Researcher: Which surface does the binder cover? The target is a DUF3791 domain-containing protein from Bacteroidales, and the design is an 87-residue minibinder.

Target sequence: MAREERNMIGYTVGLVSEFALRFDIRPRQAYAYLKRYKGIEHLQHHYGILHTQSFPDTVDVLAQVCQNNGGGLR

Starting binder: MSEELKELLKKFGAEGDPDFEELLKSVEKIEKGEDASKESIISIIKKVKDPAVKKFLALDLIYTALFSGEISEEDLDEILEEYRKNQ

In silico complex, binder last:
């Protein structure tokens, strides 16, 4: 049970770090942006399928989700 | 504090409850990077009764503290153990 949360947390940390690198911002800023514009919600709701994709592909998905929800990062 | 966290806490918490207002203040401190220790996170998590709110709040506080550099992976493991014990 906690093992699944631990795995999702580790995945999320890695993903947020990759997002930060893509957009040249700090991981803290990336987490705040993803949280604000529905990116974290989307990741948590779709973790089962998203974690089977590459990080670059998942970053593309989350960037699009955020843009669709008012985010300004491109 | 994010609008999503506020709305979730209002939906499952008792709006206007003095304990709820104090909980919100504690969460805001951690989100600002103040008092974001393992012990503070565990204390906040223990105060929440609703399992869905507890899970959401625990994850948000953990990510906030991890990305702020305030807790280690060992701290994370301890927080998750206390989370399991208090379900």
């Amino acid at each position: 049970m906690a093992r699944e949360e631990r795995n999702m947390i580790g995945y999320t940390v890695g993903l947020v770090s990759e997002f930060a690198l893509r957009f040249d911002i700090r991981p803290r800023q990336a987490y705040a942006y993803l949280k604000r514009y529905k990116g974290i919600e989307h990741l948590q709701h779709h973790y089962g399928i998203l974690h089977t994709q590459s990080f670059p592909d998942t970053v593309d998905v989350l960037a699009q989700v955020c843009q669709n929800n008012g985010g300004g990062l491109r | 504090m994010s609008e999503e966290l506020k709305e979730l806490l209002k939906k499952f918490g008792a709006e206007g409850d003095p304990d709820f207002e104090e909980l919100l203040k504690s969460v805001e401190k951690i989100e600002k990077g103040e008092d974001a220790s393992k012990e503070s996170i565990i204390s906040i998590i223990k105060k929440v009764k609703d399992p869905a709110v507890k899970k959401f709040l625990a994850l948000d506080l953990i990510y906030t503290a991890l990305f702020s550099g305030e807790i280690s992976e060992e701290d994370l493991d301890e927080i998750l153990e206390e989370y399991r014990k208090n379900q």

Modeller: It covers a mostly helical patch where the target's M8, I9, T12, V13, V16, P27 and Y31 form a largely nonpolar surface, alongside charged E5, R6, R28 and K35. The binder meets it mainly with its fourth and fifth helices. However plausible they seem, the structures and binding effects here are all computed, not measured.

Researcher: Take the starting binder as the reference, meaning the best design so far. Does D60->F strengthen its binding to the target?

Modeller: No, predicted binding gets far weaker. Binder D60 hydrogen-bonds to target Y31 and forms a salt bridge with target K35. The variant cannot be placed reliably, but phenylalanine can make neither bond, which probably contributes.

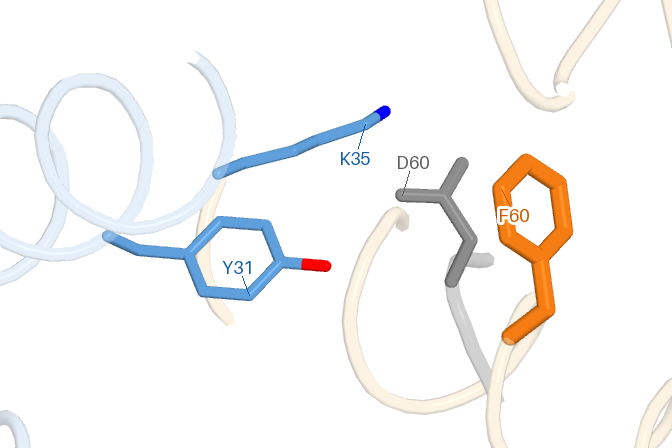
Binder D60->F beside target Y31 and K35, with the old side chain gray, the new one orange and target residues blue. These views use one predicted model apiece and draw its polar contacts as dashes; the text follows the consensus of the predictions, so the two can differ.

Researcher: Does F67->R/S72->D weaken the interaction?

Modeller: Yes, it greatly weakens the modelled interaction. Binder F67 nestles among target V13, V16, P27, R28 and Y31, while binder S72, in a loop, has no lasting contact. The new arrangement is uncertain. I suspect arginine suits that nonpolar site poorly, but this round cannot separate the edits.

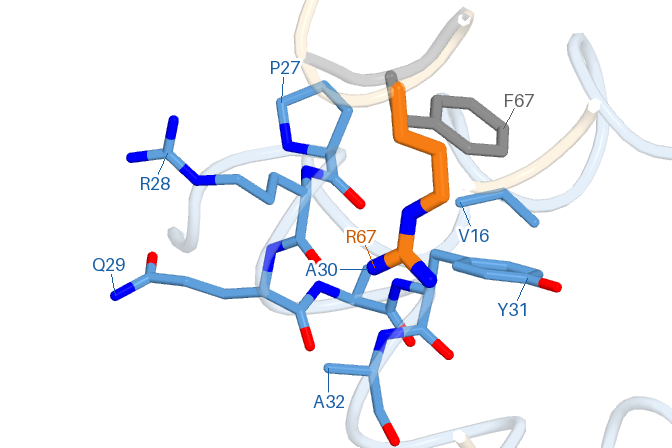
Binder F67->R, overlaid on the reference pose, near target V16, P27, R28 and Y31.

Researcher: Is the E73->D variant worse at binding than the reference?

Modeller: No, they're predicted to be comparable, and the reference stays. E73, on the binder's fifth helix, forms a salt bridge with target R6, which the shorter aspartate only grazes. That bridge seems dispensable, perhaps because binder D77 also pairs with the same arginine.

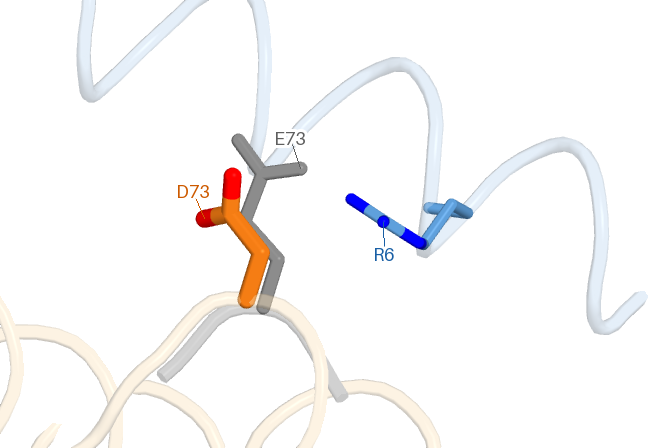
Binder E73->D beside target R6.

Researcher: If the binder carried F67->W/L76->F, would its binding get stronger?

Modeller: No, it would be expected to weaken sharply instead. Binder L76 lies against target R6 and I9, so both edits enlarge side chains that already meet the target. Crowding is plausible, but there is no dependable structure to show it, and either edit could be responsible.

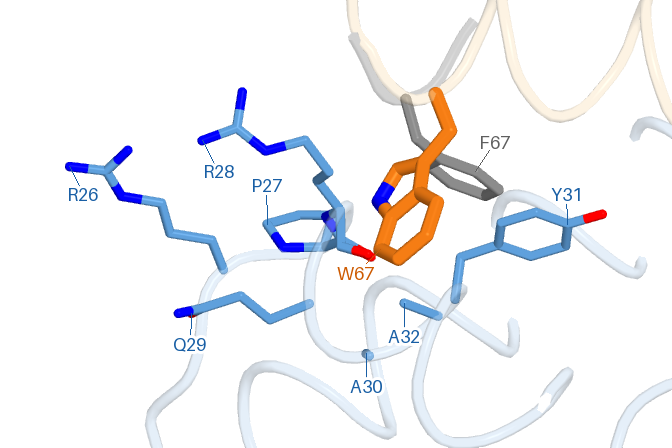
Binder F67->W, overlaid on the reference pose, near target P27, R28 and Y31.

Researcher: What is your best estimate of whether Y63->D/E73->I strengthens, weakens or preserves binding?

Modeller: Weakens it severely, by this estimate. Y63, on the binder's fourth helix, rests against target I9, T12 and Y31 and hydrogen-bonds to that threonine. The variant's position is unresolved. Since losing the binder's E73 bridge is tolerated with aspartate, I suspect the new charge at 63, though the pair cannot prove it.

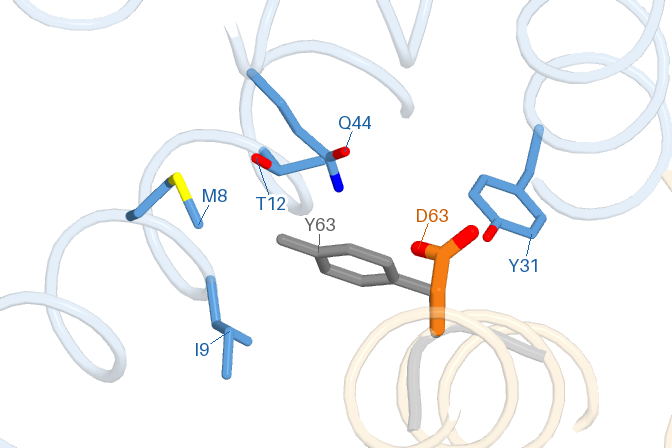
Binder Y63->D, overlaid on the reference pose, near target I9, T12 and Y31.

Researcher: I'm curious whether D60->Q leaves the target bound more firmly than the reference does.

Modeller: No, less firmly in the prediction. Glutamine keeps the hydrogen bond to target Y31 but, being neutral, loses the salt bridge to target K35. The charge appears to matter, and the surviving bond may explain why this costs less than phenylalanine.

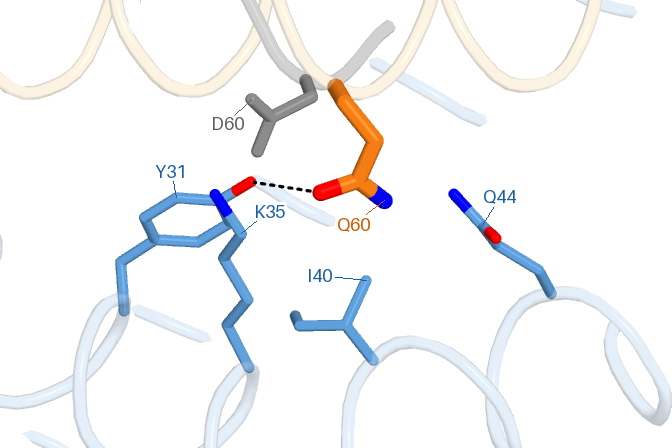
Binder D60->Q beside target Y31 and K35.

Researcher: Does Y63->D alone strengthen binding?

Modeller: No, computed binding gets far weaker, so this edit is damaging even without E73->I. No trustworthy complex emerges. Aspartate probably leaves target I9 and Y31 poorly covered, and burying its charge there would mean shedding water with little in return.

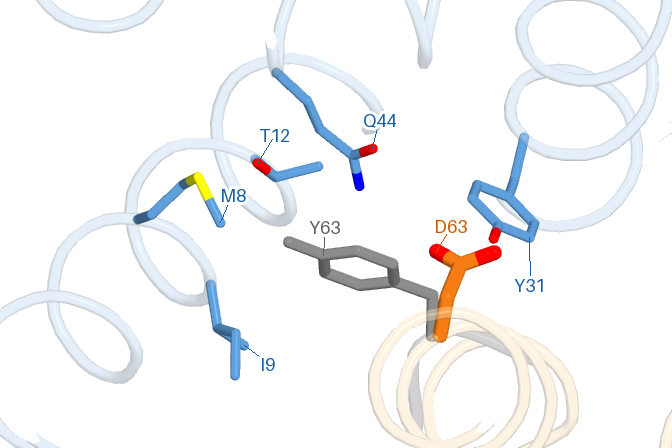
Binder Y63->D alone, overlaid on the reference pose, near target I9, T12 and Y31.

Researcher: Does F67->P weaken the interaction?

Modeller: Yes, the predicted interaction is much weaker. Proline removes the ring that covers target V13, V16 and their neighbours, and it may distort the binder's fourth helix because it lacks a backbone amide hydrogen. With the placement uncertain, I cannot tell those effects apart.

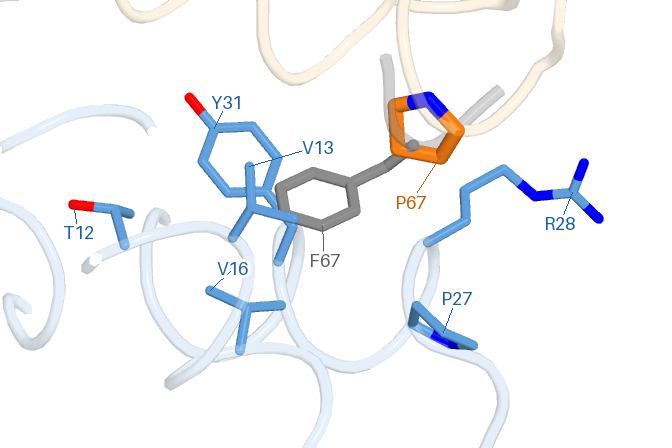
Binder F67->P, overlaid on the reference pose, near target V13, V16, P27, R28 and Y31.

Researcher: Is the F67->A variant worse at binding than the reference?

Modeller: Yes, far worse as modelled, again without a reliable arrangement. Alanine is comfortable in helices, so this round points to the missing ring itself. A methyl group presumably cannot span the target surface from V13 and V16 to P27 and Y31.

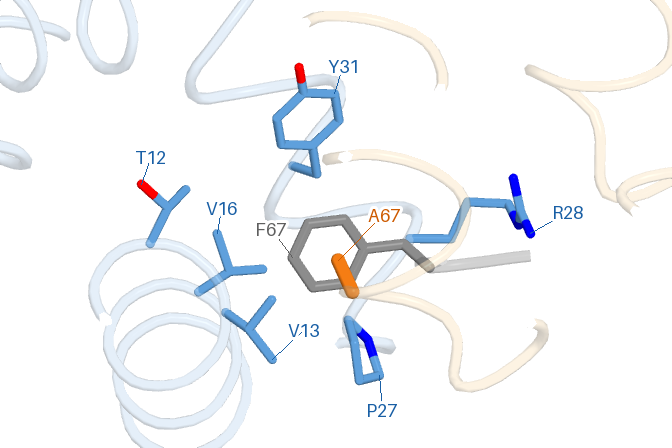
Binder F67->A near target V13, V16, P27, R28 and Y31.

Researcher: If the binder carried Y63->W, would its binding get stronger?

Modeller: No, predicted binding would fall steeply instead. Tryptophan is still aromatic, but its double ring may be too bulky for the space tyrosine occupies against target I9, T12 and Y31. That is an inference, since its own contacts are unresolved.

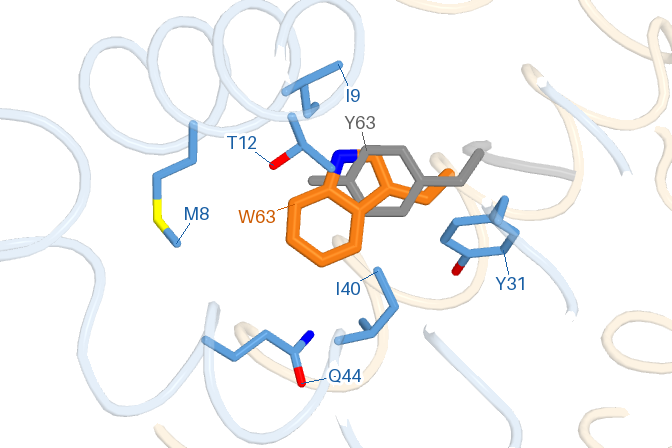
Binder Y63->W near target M8, I9, T12 and Y31.

Researcher: Would you estimate that E4->I/D60->Q strengthens, weakens or preserves binding?

Modeller: Weakens, by this estimate. E4, on the binder's first helix, sits near the like-charged target E41, so isoleucine might ease a repulsion. Yet the pair does worse, as D60->Q does alone, suggesting that any relief fails to repay the lost bridge to target K35. The variant's contacts are too uncertain to say more.

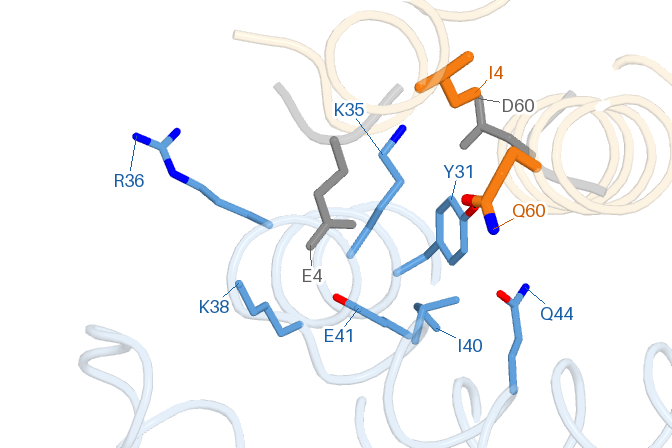
Binder E4->I/D60->Q with target Y31, K35 and E41.

Researcher: Does D60->Q/Y63->F leave the target bound more firmly than the reference does?

Modeller: No, less firmly, as computed. Besides neutralising binder position 60, it removes the hydroxyl that bonds to target T12, and the complex is poorly defined. D60->Q alone gives a similar setback, so I cannot assign any cost to the phenylalanine.

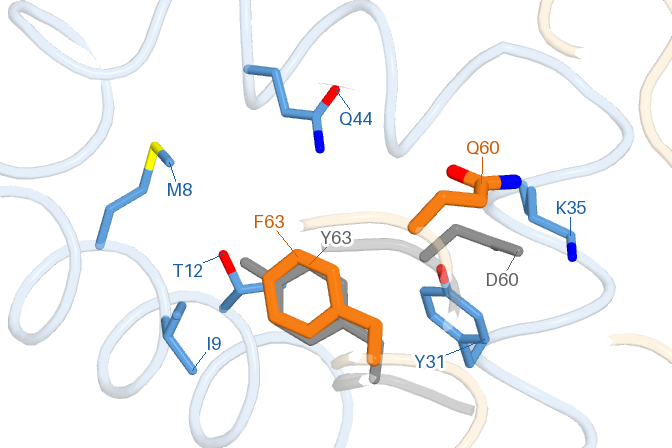
Binder D60->Q/Y63->F with target I9, T12, Y31 and K35.

Researcher: Does E73->Q strengthen binding?

Modeller: No, predicted binding stays about the same, and the starting binder remains the reference. Glutamine gives up the bridge to target R6 and finds no stable partner, while binder R84 loses touch with target A2. As with aspartate, the bridge looks optional.

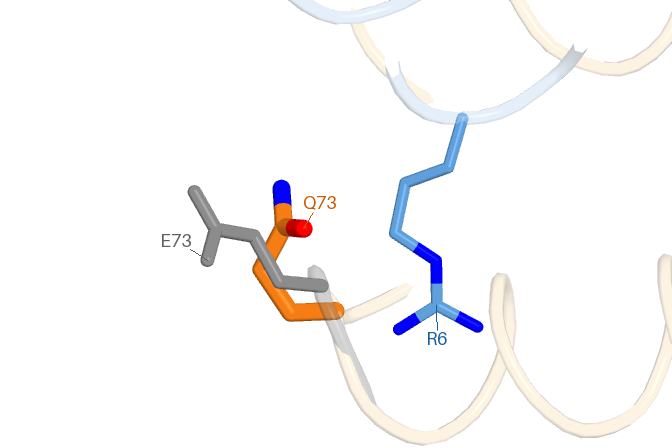
Binder E73->Q beside target R6.

Researcher: Does Y63->L weaken the interaction?

Modeller: No, the modelled interaction tightens, and this becomes the reference. Leucine still lies against target I9, T12 and Y31, without the hydrogen bond. Set beside aspartate and tryptophan, it suggests that this site prefers a moderately sized nonpolar group and needs no ring.

Contacts shift elsewhere too, which may contribute. Binder F56 meets target Q44, binder L59 reaches target E5, and binder Y83 hydrogen-bonds to that glutamate. Meanwhile binder K55 loses its bridge to target E5, and binder L76 its contact with target R6.

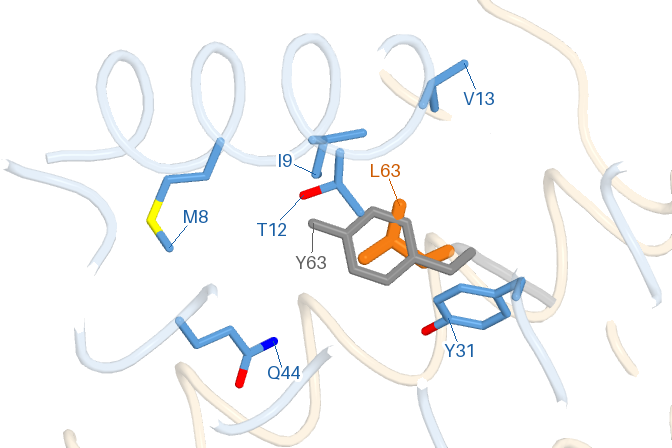
Binder Y63->L near target I9, T12 and Y31.

Researcher: With L63 carried forward, is the L59->I variant worse at binding than the reference?

Modeller: No, it's predicted to be better, and the edit is kept. L59, on the binder's fourth helix, touches target E5, M8 and I9, and isoleucine keeps all but M8. Branching nearer the backbone may give a better fit, but the contacts do not explain the gain.

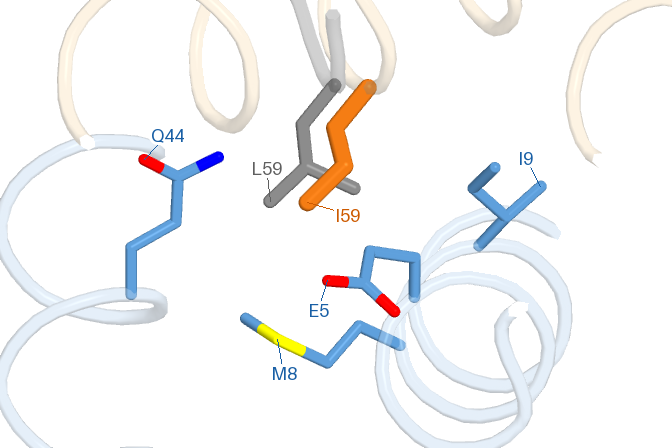
Binder L59->I near target E5, M8 and I9.

Researcher: If that binder also carried K55->R/T64->S, would its binding get stronger?

Modeller: Yes, it would be expected to get stronger, so both edits join the reference. Both lie on the binder's fourth helix. Going into this round, binder K55 bridges to target E4 and leans on target E5; arginine both leans on and bridges to E5, a pairing that suits its broad, charged tip. Binder position 64 only brushes target Y31 and K35, before and after. Binder K32 also gains a backbone hydrogen bond to target R28. Arginine offers the more visible explanation, but neither edit is isolated.

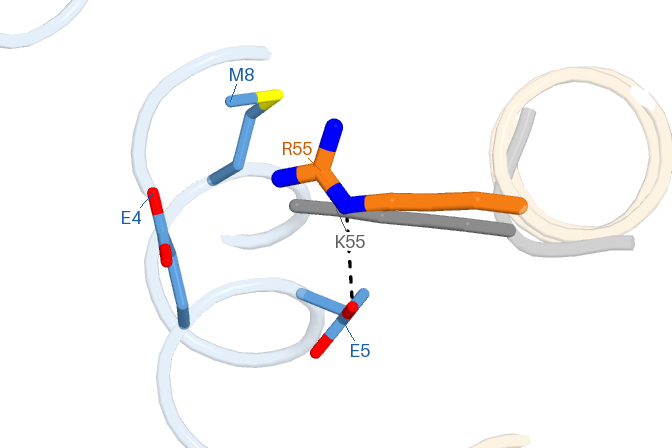
Binder K55->R near target E4, E5 and M8.

Researcher: What is your estimate for E31->M: does it strengthen, weaken or preserve binding?

Modeller: Weakens, by this estimate. E31, on the binder's second helix, forms a salt bridge with target K35, which neutral methionine hardly reaches. Binder F67 also loses contact with target R28. The lysine seems to benefit from binder E31 even with binder D60 present.

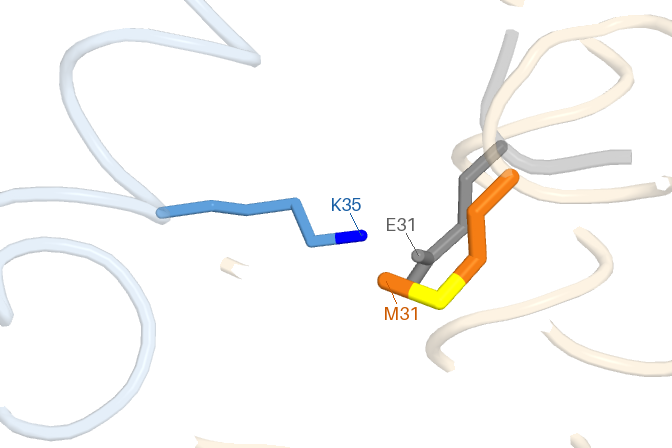
Binder E31->M beside target K35.

Researcher: I'm curious whether E31->K leaves the target bound more firmly than the reference does.

Modeller: No, far less firmly in the prediction. A positive charge now sits near target K35, and repulsion plausibly explains why this costs more than methionine. The losses spread: binder K32 no longer bonds to target R28, and binder F56 and I59 part from target Q44 and I9, respectively.

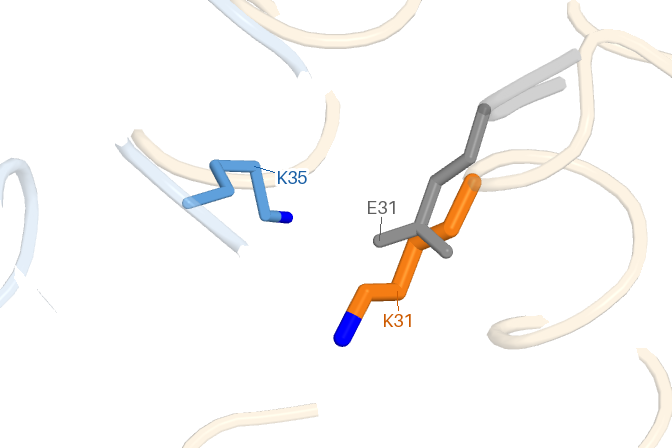
Binder E31->K beside target K35.

Researcher: Which design is best overall?

Modeller: The one carrying K55->R/L59->I/Y63->L/T64->S. It is predicted to bind far better than the start, with a confidently modelled interface.

Final binder: MSEELKELLKKFGAEGDPDFEELLKSVEKIEKGEDASKESIISIIKKVKDPAVKRFLAIDLILSALFSGEISEEDLDEILEEYRKNQ

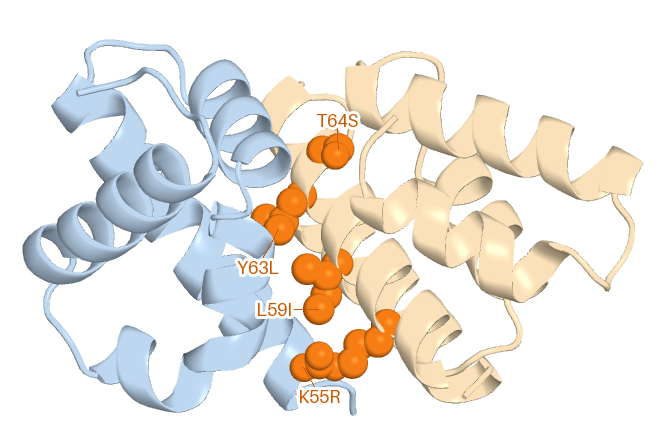
The whole final complex, with the target pale blue, the binder pale orange and the side chains changed from the start as orange spheres.

Researcher: What does this target want from a binder?

Modeller: The predictions favor a nonpolar face of well-matched side chains on the binder's fourth helix: phenylalanine at 67 against target V13, V16, P27, R28 and Y31, leucine at 63 against target I9, T12 and Y31, and isoleucine at 59 against target E5 and I9. Binder I62, L76 and L80 also gather around target I9, though their individual worth is untested.

Around that face, they favor complementary charges, especially binder E31 and D60 for target K35. Binder R55 pairs with target E5, though it is supported only together with S64. Binder D77 pairs with target R6 in the best design, while binder 73 tolerates aspartate or glutamine.

On the binder, they argue against alanine or proline at 67, aspartate or tryptophan at 63, and losing the acid at 31 or 60, particularly to lysine at 31 or phenylalanine at 60. Arginine and tryptophan at 67 also look unfavorable, but that evidence comes only from paired edits.